The target was the head-to-tail adaptor from Caudoviricetes.

Target sequence: MALELVKVTDLAKLEDGEDAEFFLAAAEAAVRDYCGWHLAPSRTVTERVPLGERGLIVLKTMHLTAVTSVVVNGEELDPEDYDWEACGVITRTRPSWPNSPRPKATVTFTHGYTDCPPNVAMVVLELASLAKEMPASPAKDVYAGPFRMSLANQLGNSLNPDQKSRLANYRVTEFGFGVF

Starting minibinder sequence: MSNIYDDKTIDLFVKFRKKVYKHAAEMVQVVKELKDPEERRKLARLYAKVAKEAEEEFERELQ

Predicted starting complex, target first:
Amino acid sequence: MALELVKVTDLAKLEDGEDAEFFLAAAEAAVRDYCGWHLAPSRTVTERVPLGERGLIVLKTMHLTAVTSVVVNGEELDPEDYDWEACGVITRTRPSWPNSPRPKATVTFTHGYTDCPPNVAMVVLELASLAKEMPASPAKDVYAGPFRMSLANQLGNSLNPDQKSRLANYRVTEFGFGVF
Amino acid sequence: MSNIYDDKTIDLFVKFRKKVYKHAAEMVQVVKELKDPEERRKLARLYAKVAKEAEEEFERELQ
């Protein structure tokens, strides 16, 4: 199980916390779910996304560093036909998006911070520490996959207002605009 | 209320998202240099307040 936001050594030594990686992975998932995107490290992905009105594409990222391609109806758009912003939006420079009755774009892009921001990492560590202290001991040997998702949901619901405030600027904004 | 976004609304959304991005980028820069968790916490709360105010401004401009 690979950790991408923190390292096991970032968590204080836990003599009874022999599955520190498991708790940290659930906390990372919870923070990613709350923020709505990957966060770190930087990676290139291909996703199908809604093609919004006026050709607006809103990617699930707050730190976009490259757009490799935009494909609509099987045709790769000329890079001159769109602009993109680091905040994760792609806009048309020409009004010819097209032809699709339910328009979607397949976008290949690079995003994420090189290293997890320290204040995000601190929230991950706080949630993992909380998971260790939870009274219901998980049956960690039985259901790694489904149980990890249940723990991540519990940790996400345990975010307090201070933690949410510290994460606020890393969240993908859905205000006024849903997924296009 | 329409499900169709006009040019003004799209431009405002992009402007708002750029503003939130700028705050996050500034905070990432500064937080890397802070070592005291209490100072990091205070800074994060300040930026959260600024982000909320920008969001409220966006809502008002949509009216």
């Amino acid at each position: 199980m690979a950790l991408e936001l923190v390292k096991v050594t970032d968590l204080a030594k836990l003599e009874d916390g022999e599955d520190a990686e498991f708790f940290l992975a659930a906390a990372e998932a919870a923070v990613r779910d709350y923020c709505g995107w990957h966060l770190a490290p930087s990676r290139t992905v291909t996703e199908r996304v809604p093609l919004g009105e006026r050709g607006l594409i809103v990617l699930k990222t707050m730190h976009l560093t490259a757009v490799t391609s935009v494909v609509v109806n099987g045709e790769e758009l000329d890079p001159e036909d769109y602009d993109w912003e680091a905040c994760g939006v792609i806009t048309r420079t020409r009004p010819s998006w097209p032809n699709s009755p339910r328009p979607k774009a397949t976008v290949t892009f690079t995003h994420g911070y090189t290293d997890c921001p320290p204040n995000v990492a601190m929230v991950v560590l706080e949630l993992a520490s909380l998971a260790k202290e939870m009274p219901a001991s998980p049956a960690k040997d039985v259901y790694a996959g489904p149980f990890r998702m249940s723990l991540a949901n519990q940790l996400g619901n345990s975010l307090n207002p201070d933690q949410k405030s510290r994460l606020a600027n890393y969240r993908v904004t859905e205000f006024g605009f849903g997924v296009f | 209320m329409s499900n169709i976004y006009d040019d003004k609304t799209i431009d405002l959304f992009v402007k708002f998202r750029k503003k939130v991005y700028k705050h996050a980028a500034e905070m990432v820069q500064v937080v890397k240099e802070l070592k005291d968790p209490e100072e990091r916490r205070k800074l994060a709360r300040l930026y959260a307040k600024v982000a909320k105010e920008a969001e409220e401004e966006f809502e008002r401009e949509l009216q």

Every structure and outcome described here was computed, and none was tested by experiment.

The first variant, with histidine in place of the binder's Ala48, was predicted to destabilize the complex. Alanine in the second helix had rested against the target's Ser165, whereas histidine gave no reliable binding mode. The ring was probably too large for so close an approach, and the starting design remained the incumbent.

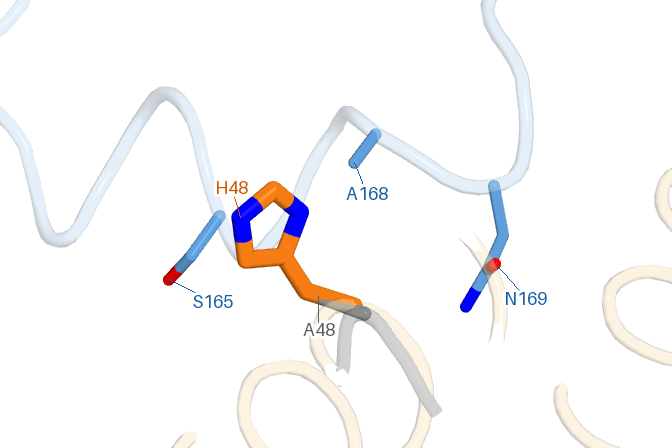
Histidine (orange) in place of Ala48 (gray), with target residues Ser165, Ala168 and Asn169 in blue. Each close-up shows one of several predicted models, with close polar atoms joined by dashes; the description keeps to bonds found in a majority of the models.

Leucine in place of Ala24, in the first helix, was predicted to boost binding. Alanine had touched the target's Asn169; leucine also reached Tyr170, although the binder's Met27 lost contact with Asn169. The larger hydrophobic group plausibly filled space beside the aromatic ring. This variant became the incumbent.

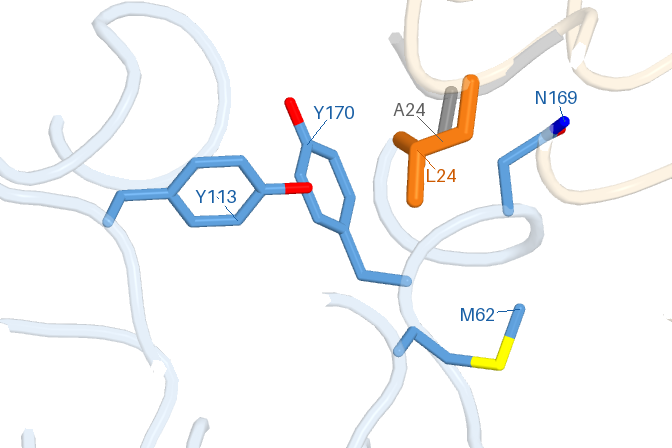
Leucine in place of Ala24, with target Met62, Tyr113, Asn169 and Tyr170.

Isoleucine in place of Asn3, in the binder's N-terminal strand, was predicted to diminish binding sharply and was discarded. Asparagine had only grazed the target's Glu53, so the contacts did not explain why the variant could not be placed reliably.

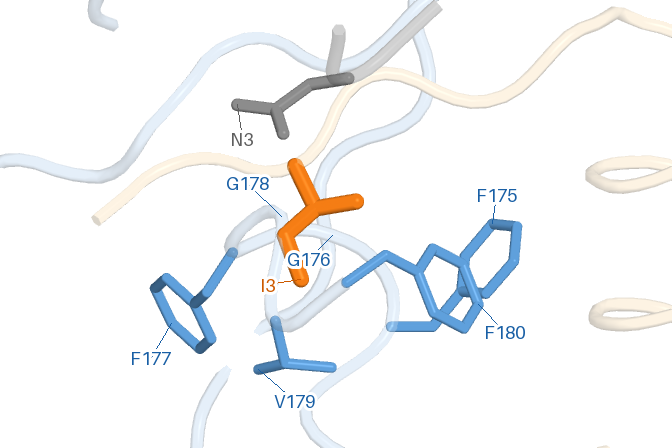
Isoleucine in place of Asn3, overlaid on the earlier pose, with target Phe175 through Phe180.

With asparagine in place of Asp7, the complex was predicted to be greatly destabilized. Aspartate in the first helix had lain against the target's Arg54 and formed a salt bridge with it. The similarly sized but neutral amide gave no dependable pose, suggesting that the charge mattered. Asp7 stayed.

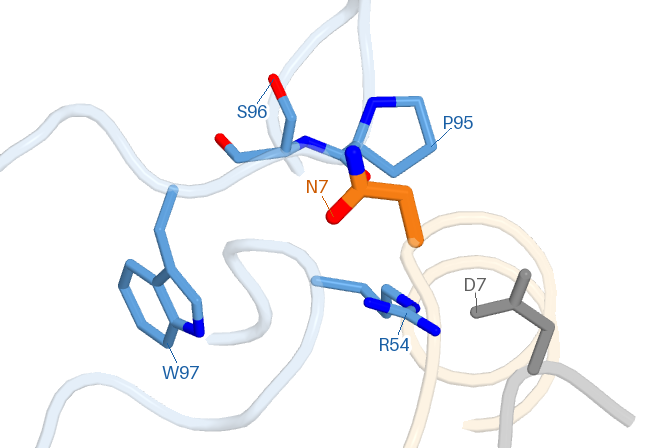
Asparagine in place of Asp7, overlaid on the earlier pose, with target Arg54, Pro95, Ser96 and Trp97.

Glutamate in place of Asp7 was predicted to diminish binding severely. It preserved the charge, yet the binding mode again became uncertain. Pairing with the target's Arg54 apparently required both a carboxylate and the shorter reach of aspartate, which was retained.

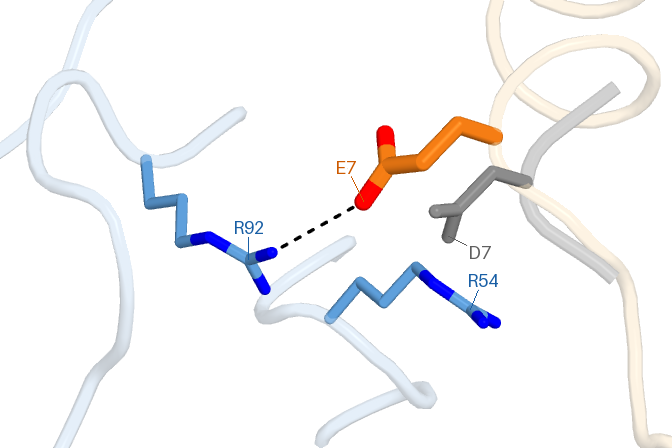
Glutamate in place of Asp7, with target Arg54 and Arg92.

Glutamate in place of Ala51, in the second helix, was predicted to stabilize the complex and was carried forward. Alanine had packed against the target's Asn169, which glutamate merely brushed. Elsewhere, the binder's Met27 regained contact with Asn169, and its Arg45 no longer lay near the like-charged target Arg166. Any benefit may therefore have been indirect.

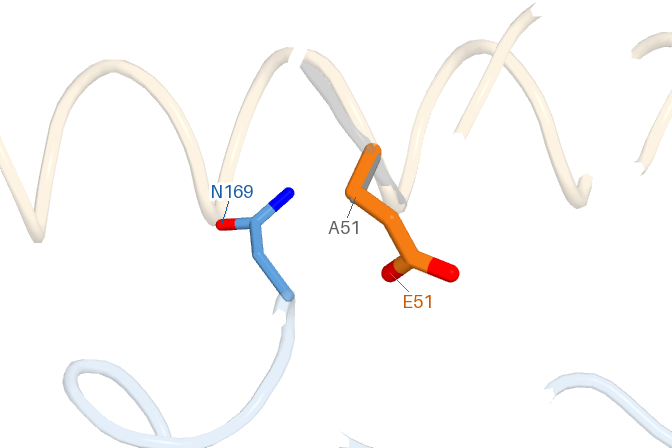
Glutamate in place of Ala51, with target Asn169.

A variant with leucine in place of Tyr47 was predicted to destabilize the complex markedly and was set aside. Tyr47, in the second helix, had hydrogen-bonded through its backbone to the target's Asn169. Leucine has the same backbone groups, so the loss of a credible pose was not directly explained; the ring may have helped position the helix.

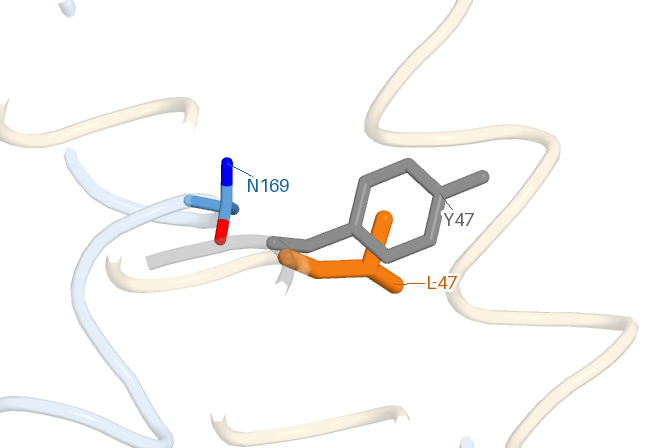
Leucine in place of Tyr47, overlaid on the earlier pose, with target Asn169.

Tyrosine in place of Val31, late in the first helix, was predicted to diminish binding substantially. Both residues packed against the target's Asn119, leaving no clear explanation in the contacts. The aromatic ring added bulk without finding a new partner, and valine was kept.

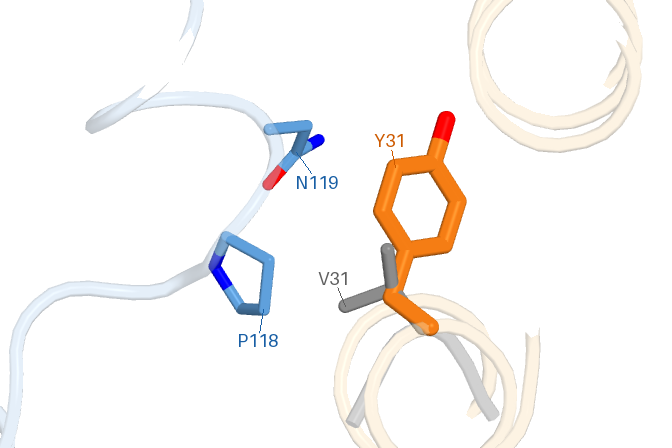
Tyrosine in place of Val31, with target Pro118 and Asn119.

Together, alanine in place of Val14 and phenylalanine in place of Tyr21 were predicted to destabilize the complex severely. In the first helix, Val14 had lightly touched the target's Leu56, Val89 and Thr91, while Tyr21 had packed against Met62, His63, Ala86 and Cys87 and hydrogen-bonded to His63. No convincing pose remained. Removing the tyrosine hydroxyl was a plausible cause, but could not be separated from shrinking the valine. Neither mutation was kept.

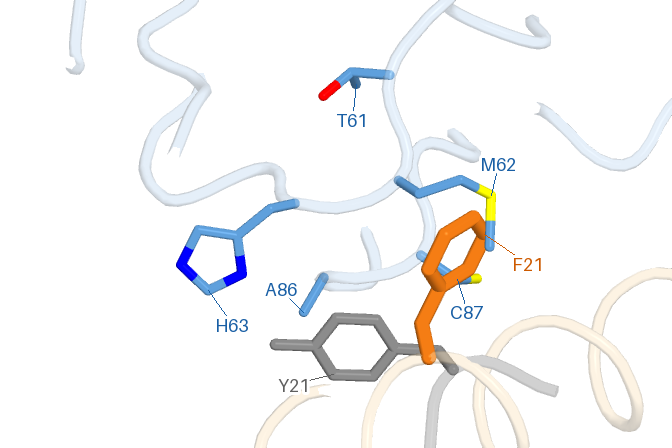
Phenylalanine in place of Tyr21, overlaid on the earlier pose, with target Thr61, Met62, His63, Ala86 and Cys87.

Tyrosine in place of Lys18 was predicted to diminish binding greatly. This first-helix lysine had lain along the target's Glu85 and formed a salt bridge with it. A neutral ring could not reproduce that pairing, which may explain why the variant lacked a settled pose. The incumbent stood.

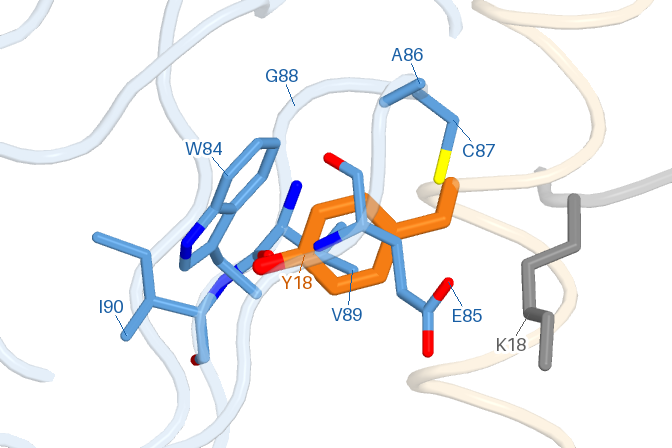
Tyrosine in place of Lys18, overlaid on the earlier pose, with target Trp84 through Ile90.

Phenylalanine in place of Val28 was predicted to destabilize the complex strongly. Valine in the first helix had nestled against the target's Tyr113 and Tyr170, but its replacement left the binder's placement uncertain. Both side chains are hydrophobic, so size or shape was the likely obstacle. Val28 remained.

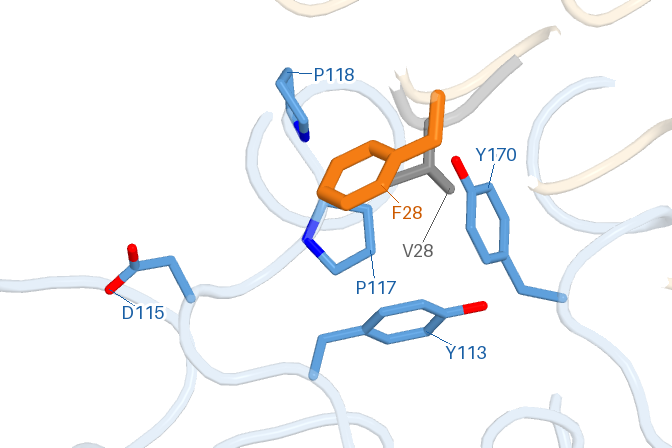
Phenylalanine in place of Val28, with target Tyr113, Asp115, Pro117, Pro118 and Tyr170.

The combination of leucine in place of Arg17 and asparagine in place of Val20 was predicted to diminish binding drastically and was dropped. From the first helix, Arg17 had hydrogen-bonded to the target backbone at Leu59, Thr61, Cys87 and Thr173 and packed against Cys87 and Val89. Val20 had only skimmed the target's Met62 and Thr173. Leucine's side chain cannot donate hydrogen bonds, a likely reason that no reliable pose emerged, although either mutation could have contributed.

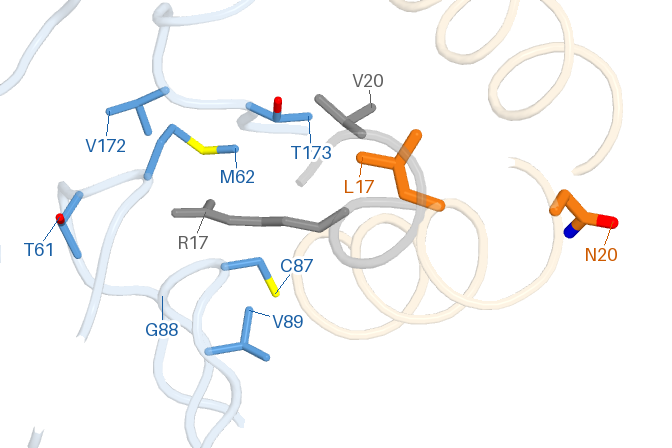
Leucine in place of Arg17 and asparagine in place of Val20, overlaid on the earlier pose, with target residues including Thr61, Met62, Cys87 and Thr173.

Isoleucine in place of Ser2, with methionine in place of Ile10, was predicted to stabilize the complex. Ser2 had made no persistent contact, whereas Ile2 packed against the target's Thr173 and Phe175 and formed backbone-to-backbone hydrogen bonds with Glu174 and Gly176. In the first helix, Met10 kept its predecessor's contact with target Arg54 and exchanged Glu53 for the hydrophobic Leu56. The binder's Ile4 also gained Phe175, while its Tyr21 stopped packing against His63. Isoleucine favors extended backbones and may have encouraged strand pairing, but neither mutation could be credited alone. Both entered the incumbent.

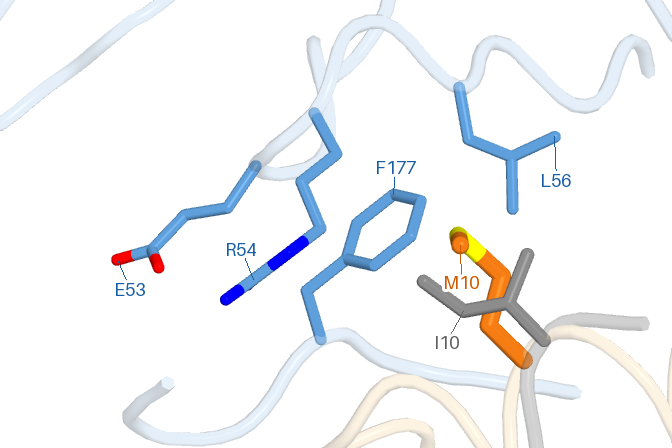
Methionine in place of Ile10, with target Glu53, Arg54, Leu56 and Phe177.

Asparagine in place of Arg17 was predicted to diminish binding steeply and was not adopted. The incumbent's arginine had hydrogen-bonded to the target backbone at Leu59, Thr61 and Cys87. Asparagine, though polar, yielded no trustworthy pose. Like leucine, it presumably lacked the length and guanidinium group needed to bridge these segments.

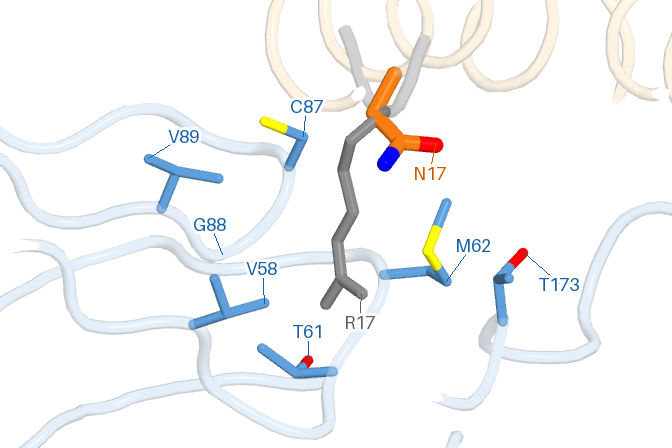
Asparagine in place of Arg17, overlaid on the earlier pose, with target residues including Val58, Thr61, Met62 and Cys87.

Isoleucine in place of Arg40, in the second helix, was predicted to boost binding and was retained. Arginine had packed against the target's Pro118; isoleucine added Asn119 and Met122, and the binder's Arg41 also reached Met122. A compact hydrophobic side chain seemed better matched to this largely nonpolar patch.

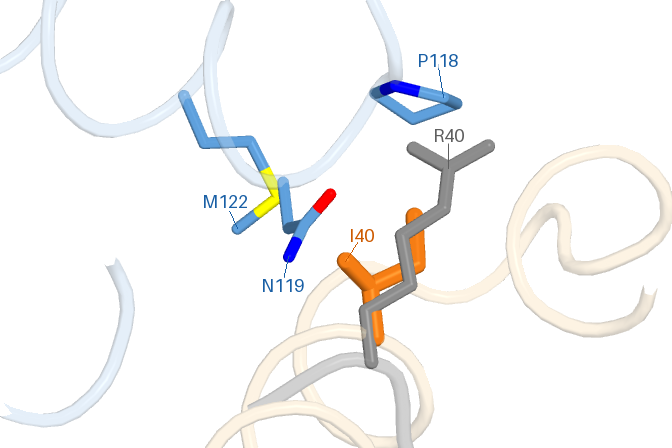
Isoleucine in place of Arg40, with target Pro118, Asn119 and Met122.

That variant was the best overall. It carried Ile2, Met10, Leu24, Ile40 and Glu51, had a confidently modelled interface, and was predicted to bind far better than the starting design.

Final sequence: MINIYDDKTMDLFVKFRKKVYKHLAEMVQVVKELKDPEEIRKLARLYAKVEKEAEEEFERELQ

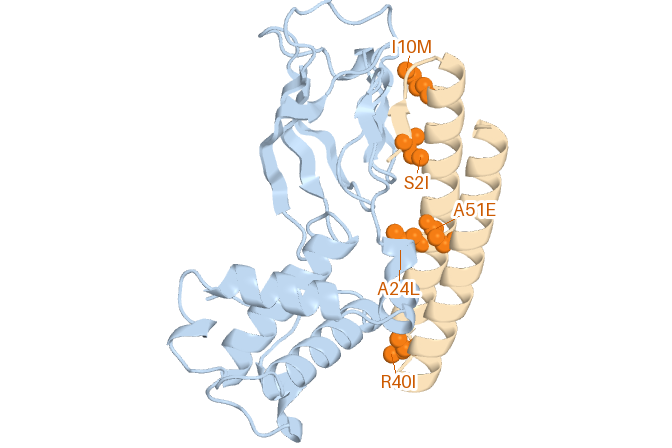
The final complex, with the target pale blue, the binder pale orange and the mutated side chains as orange spheres.

The predictions favored a binder with precisely fitted polar anchors: Asp7 against the target's Arg54, Lys18 against Glu85, and Arg17 reaching the backbone of Leu59, Thr61 and Cys87. Less certainly, they supported the binder's Tyr21 beside target His63, and Tyr47 and Glu51 beside Asn169, to which Glu51 hydrogen-bonded in the final model.

Around these anchors, they favored aliphatic packing, with Leu24 against the target's Tyr170 and Ile40 against Pro118 and Met122. Ile2, in a strand paired with target Glu174 and Gly176, and Met10, against Leu56, were favored as a pair. The changes to avoid, by these predictions, were neutralizing the charged anchors, lengthening Asp7, putting isoleucine at position 3 or leucine at 47, and introducing rings at binder positions 28, 31 and 48, where small side chains fared better.